The target was a cupin domain-containing protein from Actinomycetota, possibly a single domain of a longer chain. Its binding site combined strand residues, including several arginines and a phenylalanine, with neighboring loops.

Target sequence: MKSVNLGDVAAGECAAAADHPQGRTTRRVHGADGQAIRQVLVTLRDGGALADHENPGDASLLVLRGRVRVEAGDDVWEGGEGDFLVIPDRRHNLRARGDAAVLLSFARVRPAPVGPEGA

Starting design, a 68-residue minibinder: QEEIWEFVSEDPDAAAAVIKALAELDPGYAEELRRQLERQGGKVTRLTIPAPYADRAFDARIMFILNQ

This is the structural model for those sequences.
Amino acid sequence: MKSVNLGDVAAGECAAAADHPQGRTTRRVHGADGQAIRQVLVTLRDGGALADHENPGDASLLVLRGRVRVEAGDDVWEGGEGDFLVIPDRRHNLRARGDAAVLLSFARVRPAPVGPEGA
Amino acid sequence: QEEIWEFVSEDPDAAAAVIKALAELDPGYAEELRRQLERQGGKVTRLTIPAPYADRAFDARIMFILNQ
Repeated sequence: MKSVNLGDVAAGECAAAADHPQGRTTRRVHGADGQAIRQVLVTLRDGGALADHENPGDASLLVLRGRVRVEAGDDVWEGGEGDFLVIPDRRHNLRARGDAAVLLSFARVRPAPVGPEGA
Repeated sequence: QEEIWEFVSEDPDAAAAVIKALAELDPGYAEELRRQLERQGGKVTRLTIPAPYADRAFDARIMFILNQ
């Protein structure tokens, strides 16, 4: 049984983000070979961002600290601590409003079984 | 079954990052993927990646996004 307090990790990573040129840290929390779920803690200083990118699979975002904004085309979402977003299957970005931390969770999307059930 | 991953992307740099990561694991398979990529010609890359490579490929895709 393994555990960690993500609030404590985020606080330490936010302090470390001040030393990074992009004002951002990433830290894998979970996702070894053979495991399905990949979870990464991302911390951002105020104004920090992940630029526009594709959704790599089945993805979600939990806000652990501060506030963030997600844009996907014309759709805009803003959230604070405890807010949770199912990330759309399209290009999106992430921006911090103040110092922020989020837990990103990813899983591979398997091809849907395609066959006669479509009848 | 769940051992197959279909990589779909409009970003050629994402495909390149995945193939580069797989070349460290199996250079022959990575070259096969490069040939598939070259045959497609469209804006959207589609690669079918089987179980021995799927986890490494997915991790490489995630790392590409998170590192720009």

All structures were computed, and every effect on binding is an estimate untested by experiment. Each mutant was made from the best design so far and compared with it. Mutations always refer to the binder.

## Mutant 1: positions 58 and 66

Phe58Pro and Leu66Arg altered the binder's third helix. Phe58 had packed against target Arg38, Pro56, Phe106, Ala107 and Arg108, while Leu66 lay against target Val40 and made a backbone hydrogen bond to target Arg24. With these mutations, the binder was predicted to hold the target far less firmly. No reliable pose emerged. Proline may have disrupted the helix, and arginine probably suited the nonpolar contact poorly.

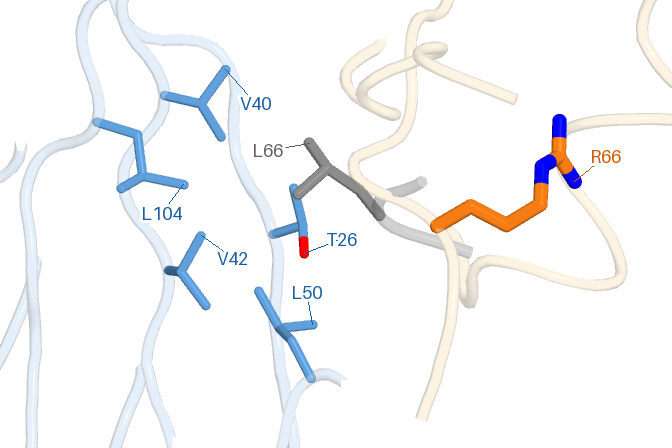
Leu66Arg near target Thr26, Val40 and Leu50, with the old side chain gray, the new one orange and target residues blue. Throughout, dashed lines are the polar contacts of just the one model drawn; some don't hold up in repeat predictions, and the text doesn't count them.

## Mutant 2: positions 54, 55, 59 and 68

Ala54Asp, Asp55Gln, Asp59Trp and Gln68Val came together. Asp55 had formed salt bridges with target Arg38 and Arg108, and Asp59 with target Arg28 and Arg38. Ala54 had rested on target Arg108, and Gln68 grazed target Arg24. Following these mutations, the modeled complex was much less stable. Its arrangement was uncertain, but removing acids from beside the arginines was a plausible cause.

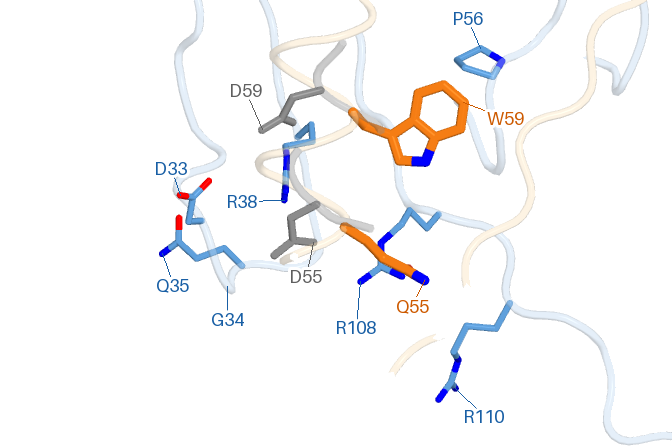
Asp55Gln and Asp59Trp, laid onto the earlier pose, near target Asp33, Arg38 and Arg108.

## Mutant 3: positions 58 and 68

Phe58Val replaced the ring lying between target Pro56, Phe106 and Arg108, and Gln68Tyr changed the barely engaged terminus. After these mutations, the binder was expected to show a large loss in affinity. It could not be placed with confidence. Valine, short and a poor helix former, probably could not substitute for the ring.

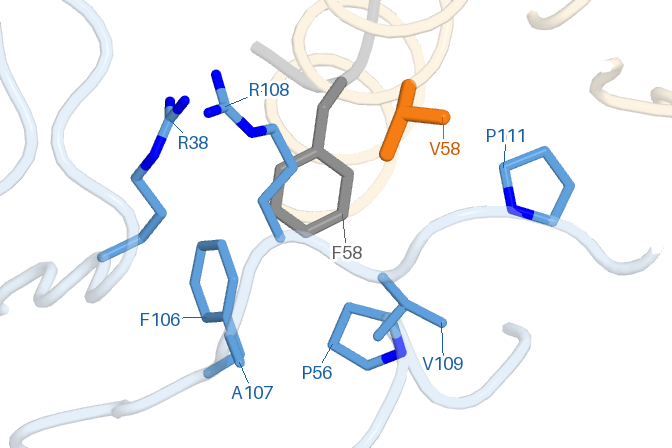
Phe58Val among target Arg38, Pro56, Phe106 and Arg108.

## Mutant 4: positions 2 and 58

Phe58Ile replaced the same ring, while Glu2Gln changed a residue without lasting target contact. This variant was predicted to be far less able to bind, and its pose was unresolved. Since Glu2 had been uninvolved, the result suggested that hydrophobicity alone was insufficient at position 58.

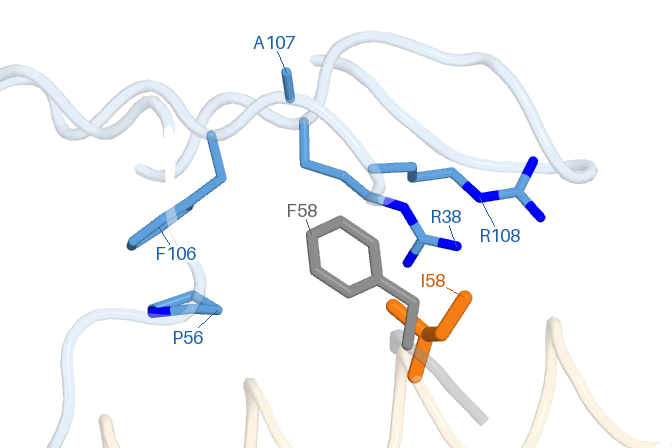
Phe58Ile beside target Pro56, Phe106 and Ala107.

## Mutant 5: positions 59 and 67

Asp59Thr removed the acid paired with target Arg28 and Arg38, and Asn67Gly removed a side chain that brushed target Arg24 and Thr26. When these were modeled, the complex was greatly destabilized. No dependable pose remained. Lost charge pairing was a likely cause, although glycine could also have frayed the helix end.

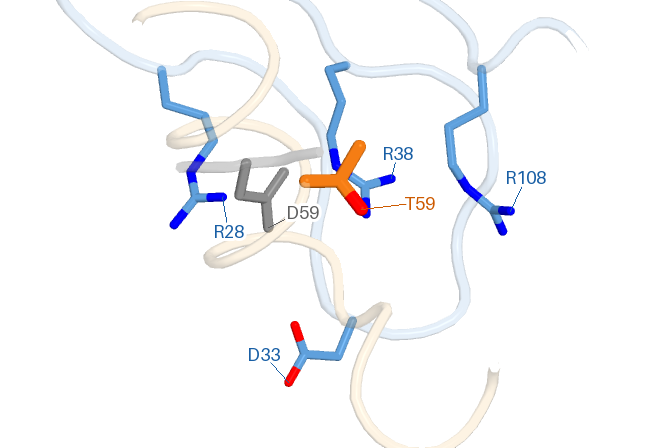
Asp59Thr, laid onto the earlier pose, near target Arg28 and Arg38.

## Mutant 6: positions 5 and 67

Trp5Tyr changed a first-strand residue packed on target Arg108, and Asn67Gln lengthened the amide near target Arg24. With this pair, the binder was predicted to hold the target more firmly, and both mutations were kept. Tyr5 still packed on Arg108, while Gln67 remained peripheral. Binder Ile4 gained a backbone hydrogen bond to Arg108 and packing on target Pro111, so the smaller ring may have let the chain settle closer.

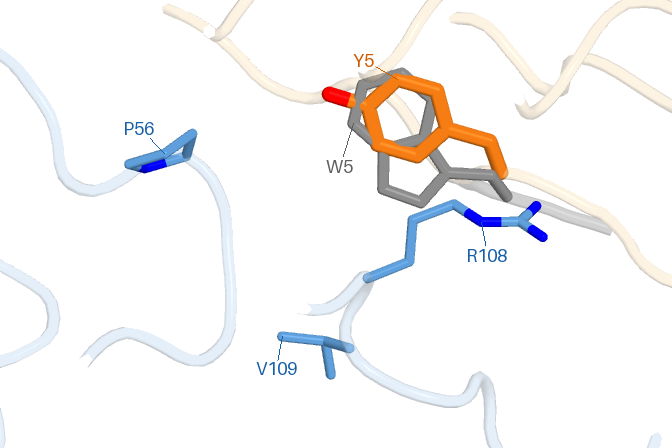
Trp5Tyr beside target Pro56, Arg108 and Val109.

## Mutant 7: positions 5 and 67

Tyr5Glu replaced the ring on target Arg108, and Gln67Asp altered a marginal contact with target Gln22 and Arg24. Following these mutations, the computed complex was less stable. Glu5 formed a salt bridge with Arg108, but binder Glu3 lost its own bridge to that arginine and Ile4 lost its new contacts. One ion pair apparently displaced another at the expense of packing.

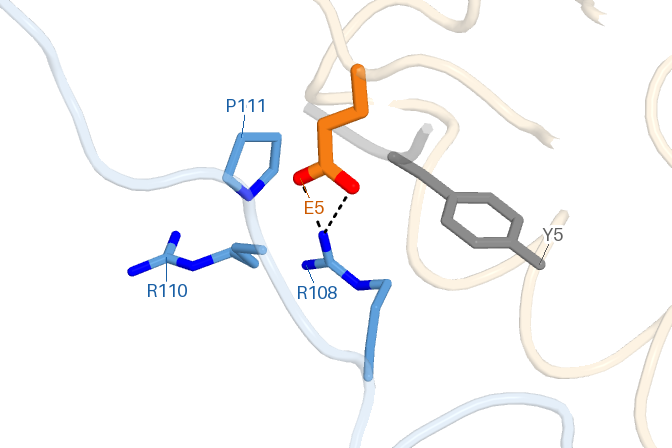
Tyr5Glu near target Arg108, Arg110 and Pro111, with the old binder laid onto the new pose.

## Mutant 8: positions 65 and 67

Ile65Pro replaced a helical residue resting on target His53 and Pro56, and Gln67Asn restored the original amide near target Arg24. Afterward, the binder's predicted affinity fell sharply, and no trustworthy pose was found. Asn67 had been tolerated in the starting design, which pointed to proline disturbing the helix and its packing.

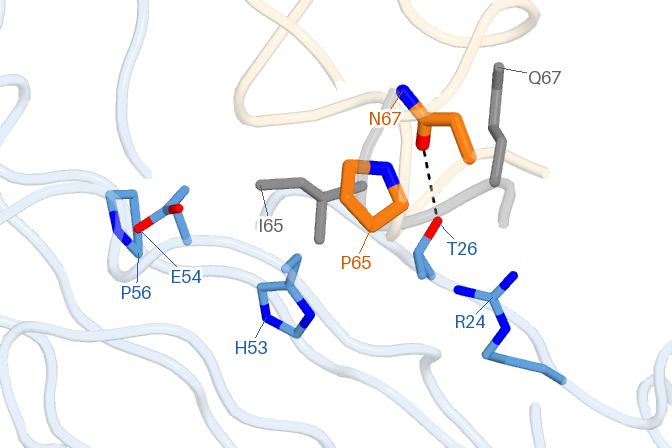
Ile65Pro and Gln67Asn near target Arg24, His53 and Pro56.

## Mutant 9: positions 54 and 65

Ala54Tyr enlarged a residue that now only skimmed target Arg108, and Ile65Tyr enlarged the one on target His53 and Pro56. The variant was predicted to be less able to bind. Tyr54 reached target Arg110 and Pro111, while Tyr65 hydrogen-bonded to target Glu54 but left Pro56. The binder shifted, and its Glu3 and Ile4 lost their bonds to Arg108. The added bulk probably unseated it.

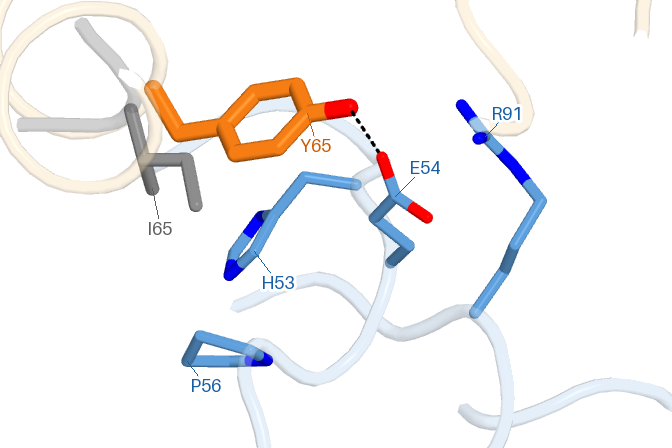
Ile65Tyr among target His53, Glu54 and Pro56.

## Mutant 10: positions 4 and 61

Ile4Gly removed the side chain on target Pro111. Arg61Phe replaced a residue that packed on target Pro56 and formed a salt bridge with target Glu54. When these were modeled, the complex was stabilized, and both were carried forward. Gly4 kept the backbone bond to target Arg108, and Phe61 packed on Pro56 without the salt bridge. Binder Tyr5 gained a hydrogen bond to the Pro56 backbone, and binder Glu6 paired backbones with target Val109. Glycine's flexibility may have allowed this, while an aromatic ring suits a proline.

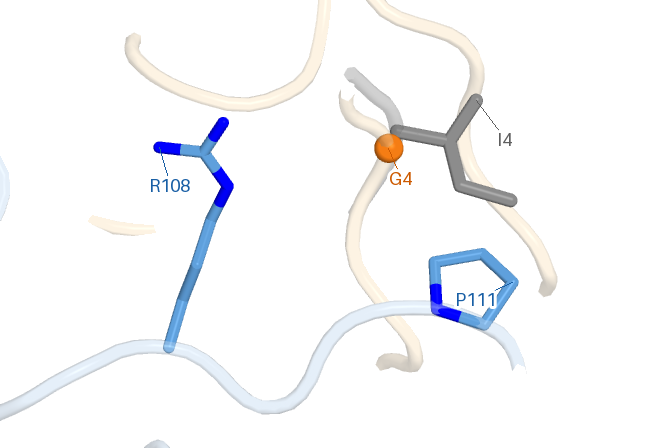
Ile4Gly beside target Arg108 and Pro111.

## Mutant 11: positions 58 and 66

Phe58Leu replaced the ring against target Pro56 and Phe106, and Leu66Gln put an amide on target Thr26 and Val40. With these mutations, the binder was predicted to hold the target much less firmly. It adopted a different pose, with Leu58 near target Arg24 and Gln66 on Pro56 and Phe106. Weakening both nonpolar anchors probably cost the helix its orientation.

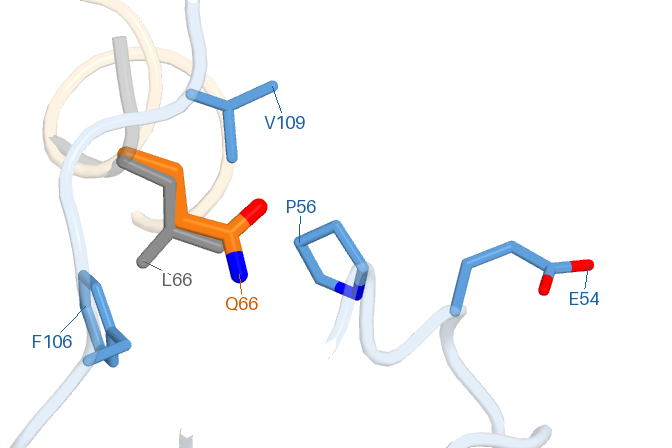
Leu66Gln near target Pro56, Phe106 and Val109, with the old binder laid onto the new pose.

## Mutant 12: positions 10 and 58

Phe58Leu was next combined with Glu10Asp, which shortened a loop residue whose backbone bonded to target Glu54. Following these mutations, the modeled complex was less stable. Asp10 kept that bond and added a salt bridge to target Arg91. Leu58 stayed in place but missed target Phe106 and Ala107, suggesting that phenylalanine's reach mattered. The milder loss than in mutant 11 also supported a role for Leu66.

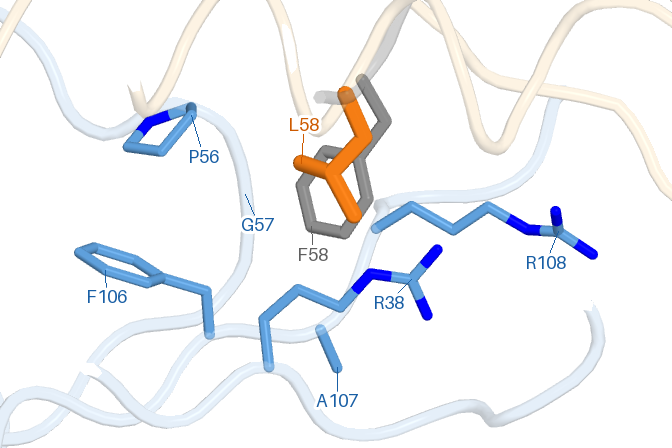
Phe58Leu among target Arg38, Pro56, Phe106 and Arg108.

## Mutant 13: positions 8 and 9

Val8Arg and Ser9Thr altered the first strand, where Val8 had grazed target Glu54 and Ser9 had hydrogen-bonded to it. After these mutations, the binder showed a predicted gain in affinity, and both were retained. Arg8 formed a salt bridge with target Asp89 and Thr9 preserved the hydrogen bond, although binder Glu3 lost its bridge to target Arg108. The new ion pair and threonine's preference for strands could each have helped.

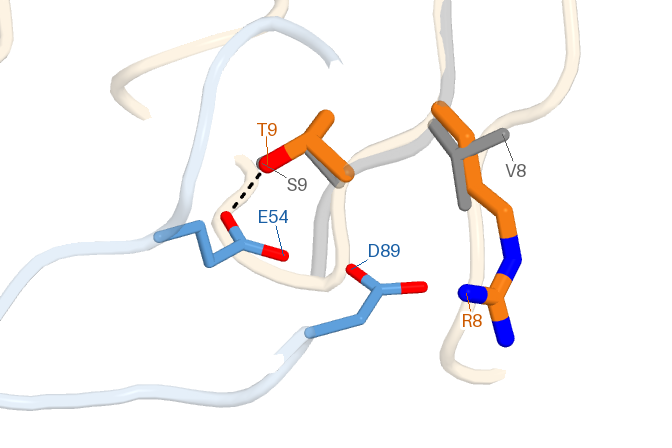
Val8Arg and Ser9Thr beside target Glu54 and Asp89.

## Mutant 14: positions 3 and 66

Glu3Ser changed a residue with a backbone bond to target Arg108, and Leu66Lys replaced the leucine on target Thr26 and Val40. This variant was expected to be far less able to bind. Neither new residue kept steady contact, and the binder shifted, losing the bond from its Tyr5 to target Pro56 and from its Arg8 to target Asp89. Like arginine and glutamine, lysine was probably too polar for position 66.

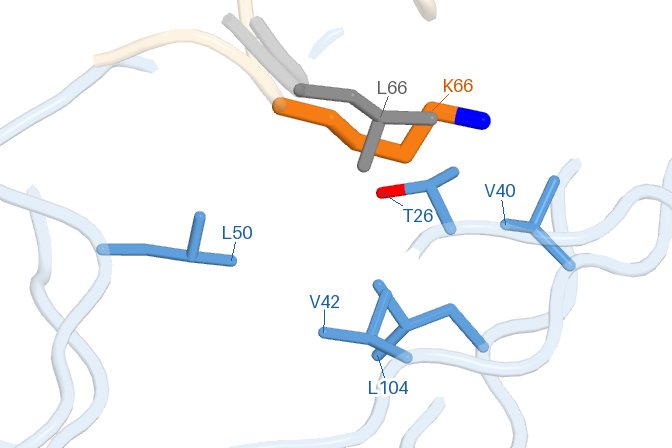
Leu66Lys near target Thr26, Val40 and Leu104.

## Mutant 15: positions 10, 58, 65 and 67

Glu10Arg, Phe58Met, Ile65Phe and Gln67Met were combined. The old residues had touched, respectively, target Glu54, the patch around Phe106, His53 with Pro56, and, faintly, Arg24. When the set was modeled, the complex was strongly destabilized. Without a credible pose no cause could be singled out, although the result matched the other replacements of Phe58.

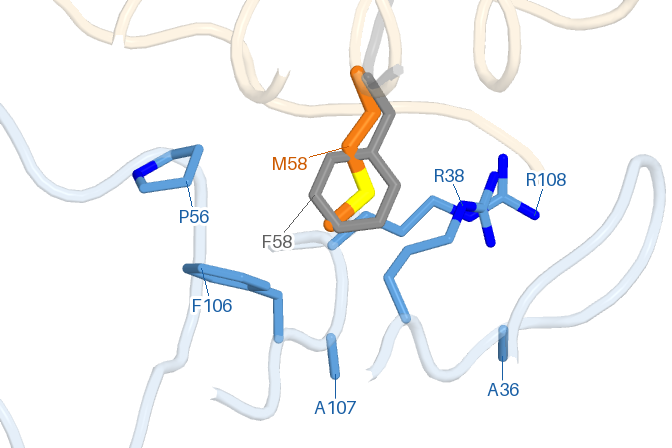
Phe58Met among target Arg38, Pro56 and Phe106.

## Mutant 16: positions 5 and 10

Tyr5Trp removed the hydroxyl bonded to the target Pro56 backbone, and Glu10Arg reversed the charge near target Glu54. With these mutations, the binder was predicted to hold the target far less firmly. Trp5 packed on target Arg108 without the hydrogen bond, and binder Glu6 stopped packing on target Val109. Arg10 kept its backbone bond but gained no salt bridge. These modest changes did not fully explain so large a loss.

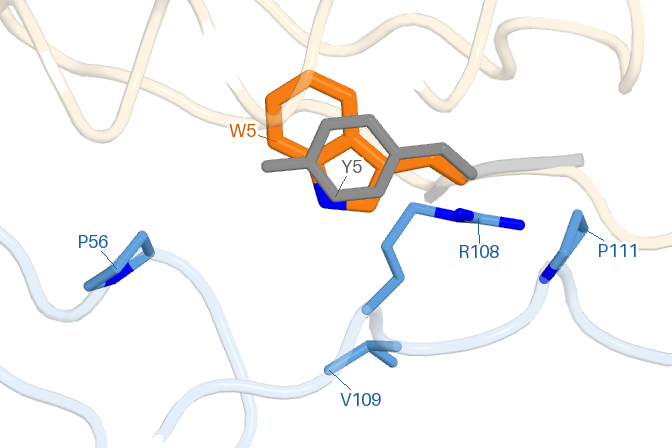
Tyr5Trp near target Pro56, Arg108 and Val109.

## Mutant 17: positions 3, 37, 51 and 63

Glu3Pro, Leu37Ala, Ala51Glu and Met63Asp came together. Only Glu3 had made steady contact, through its backbone to target Arg108. Following these mutations, the computed complex was more stable, and all were kept. Glu51 formed a salt bridge with Arg108 and Asp63 with target Arg28, while Ala37 made no contact. Pro3 gave up the backbone bond and binder Asp55 left target Gly34, but binder Glu2 paired backbones with target Pro111. The added acids plausibly complemented the arginines, though no mutation was tested alone.

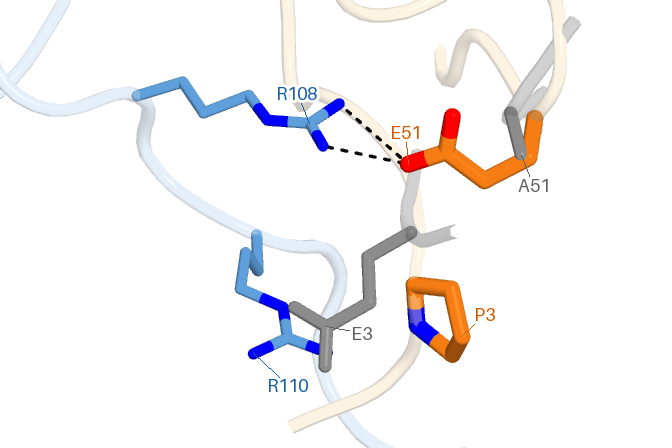
Glu3Pro and Ala51Glu near target Arg108 and Arg110.

## The resulting design

Mutant 17 was the best overall, with a confidently modeled interface and far stronger predicted binding than the starting design. It combined the mutations of mutants 6, 10, 13 and 17.

Final sequence: QEPGYEFRTEDPDAAAAVIKALAELDPGYAEELRRQAERQGGKVTRLTIPEPYADRAFDAFIDFILQQ

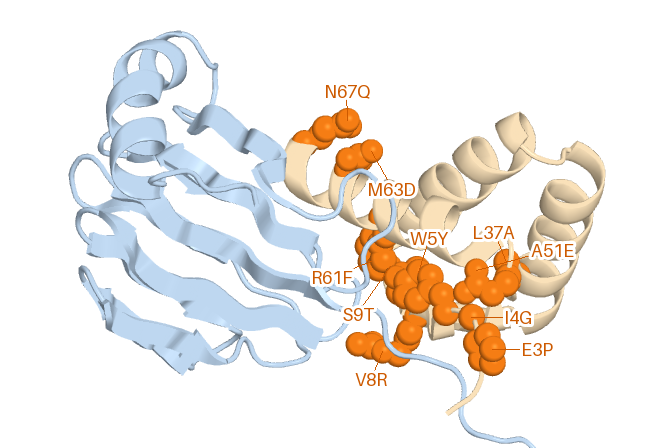
The whole final complex, with the target pale blue, the binder pale orange and side chains differing from the start as orange spheres.

## What the target wants from a binder

Although mutations always came in groups, the predictions favored a consistent pattern. The third helix carried a nonpolar face: phenylalanine at binder position 58 against target Pro56 and Phe106, leucine at 66 against target Thr26 and Val40, and Phe61, Ile62 and Ile65 around target Pro56. Acids at binder positions 51, 55, 59 and 63 met target Arg28, Arg38 and Arg108.

Near the binder's amino terminus, the models favored Gly4, Tyr5 and backbone hydrogen bonds along target Arg108 to Pro111, with Arg8 reaching target Asp89 and a hydroxyl at position 9 meeting target Glu54.

The predictions argued against replacing Phe58, placing polar residues at 66, removing the acids at 55 and 59, or putting proline in the third helix. Bulky rings at 54 and 65 and arginine at 10 also appeared only in mutants predicted to bind more weakly.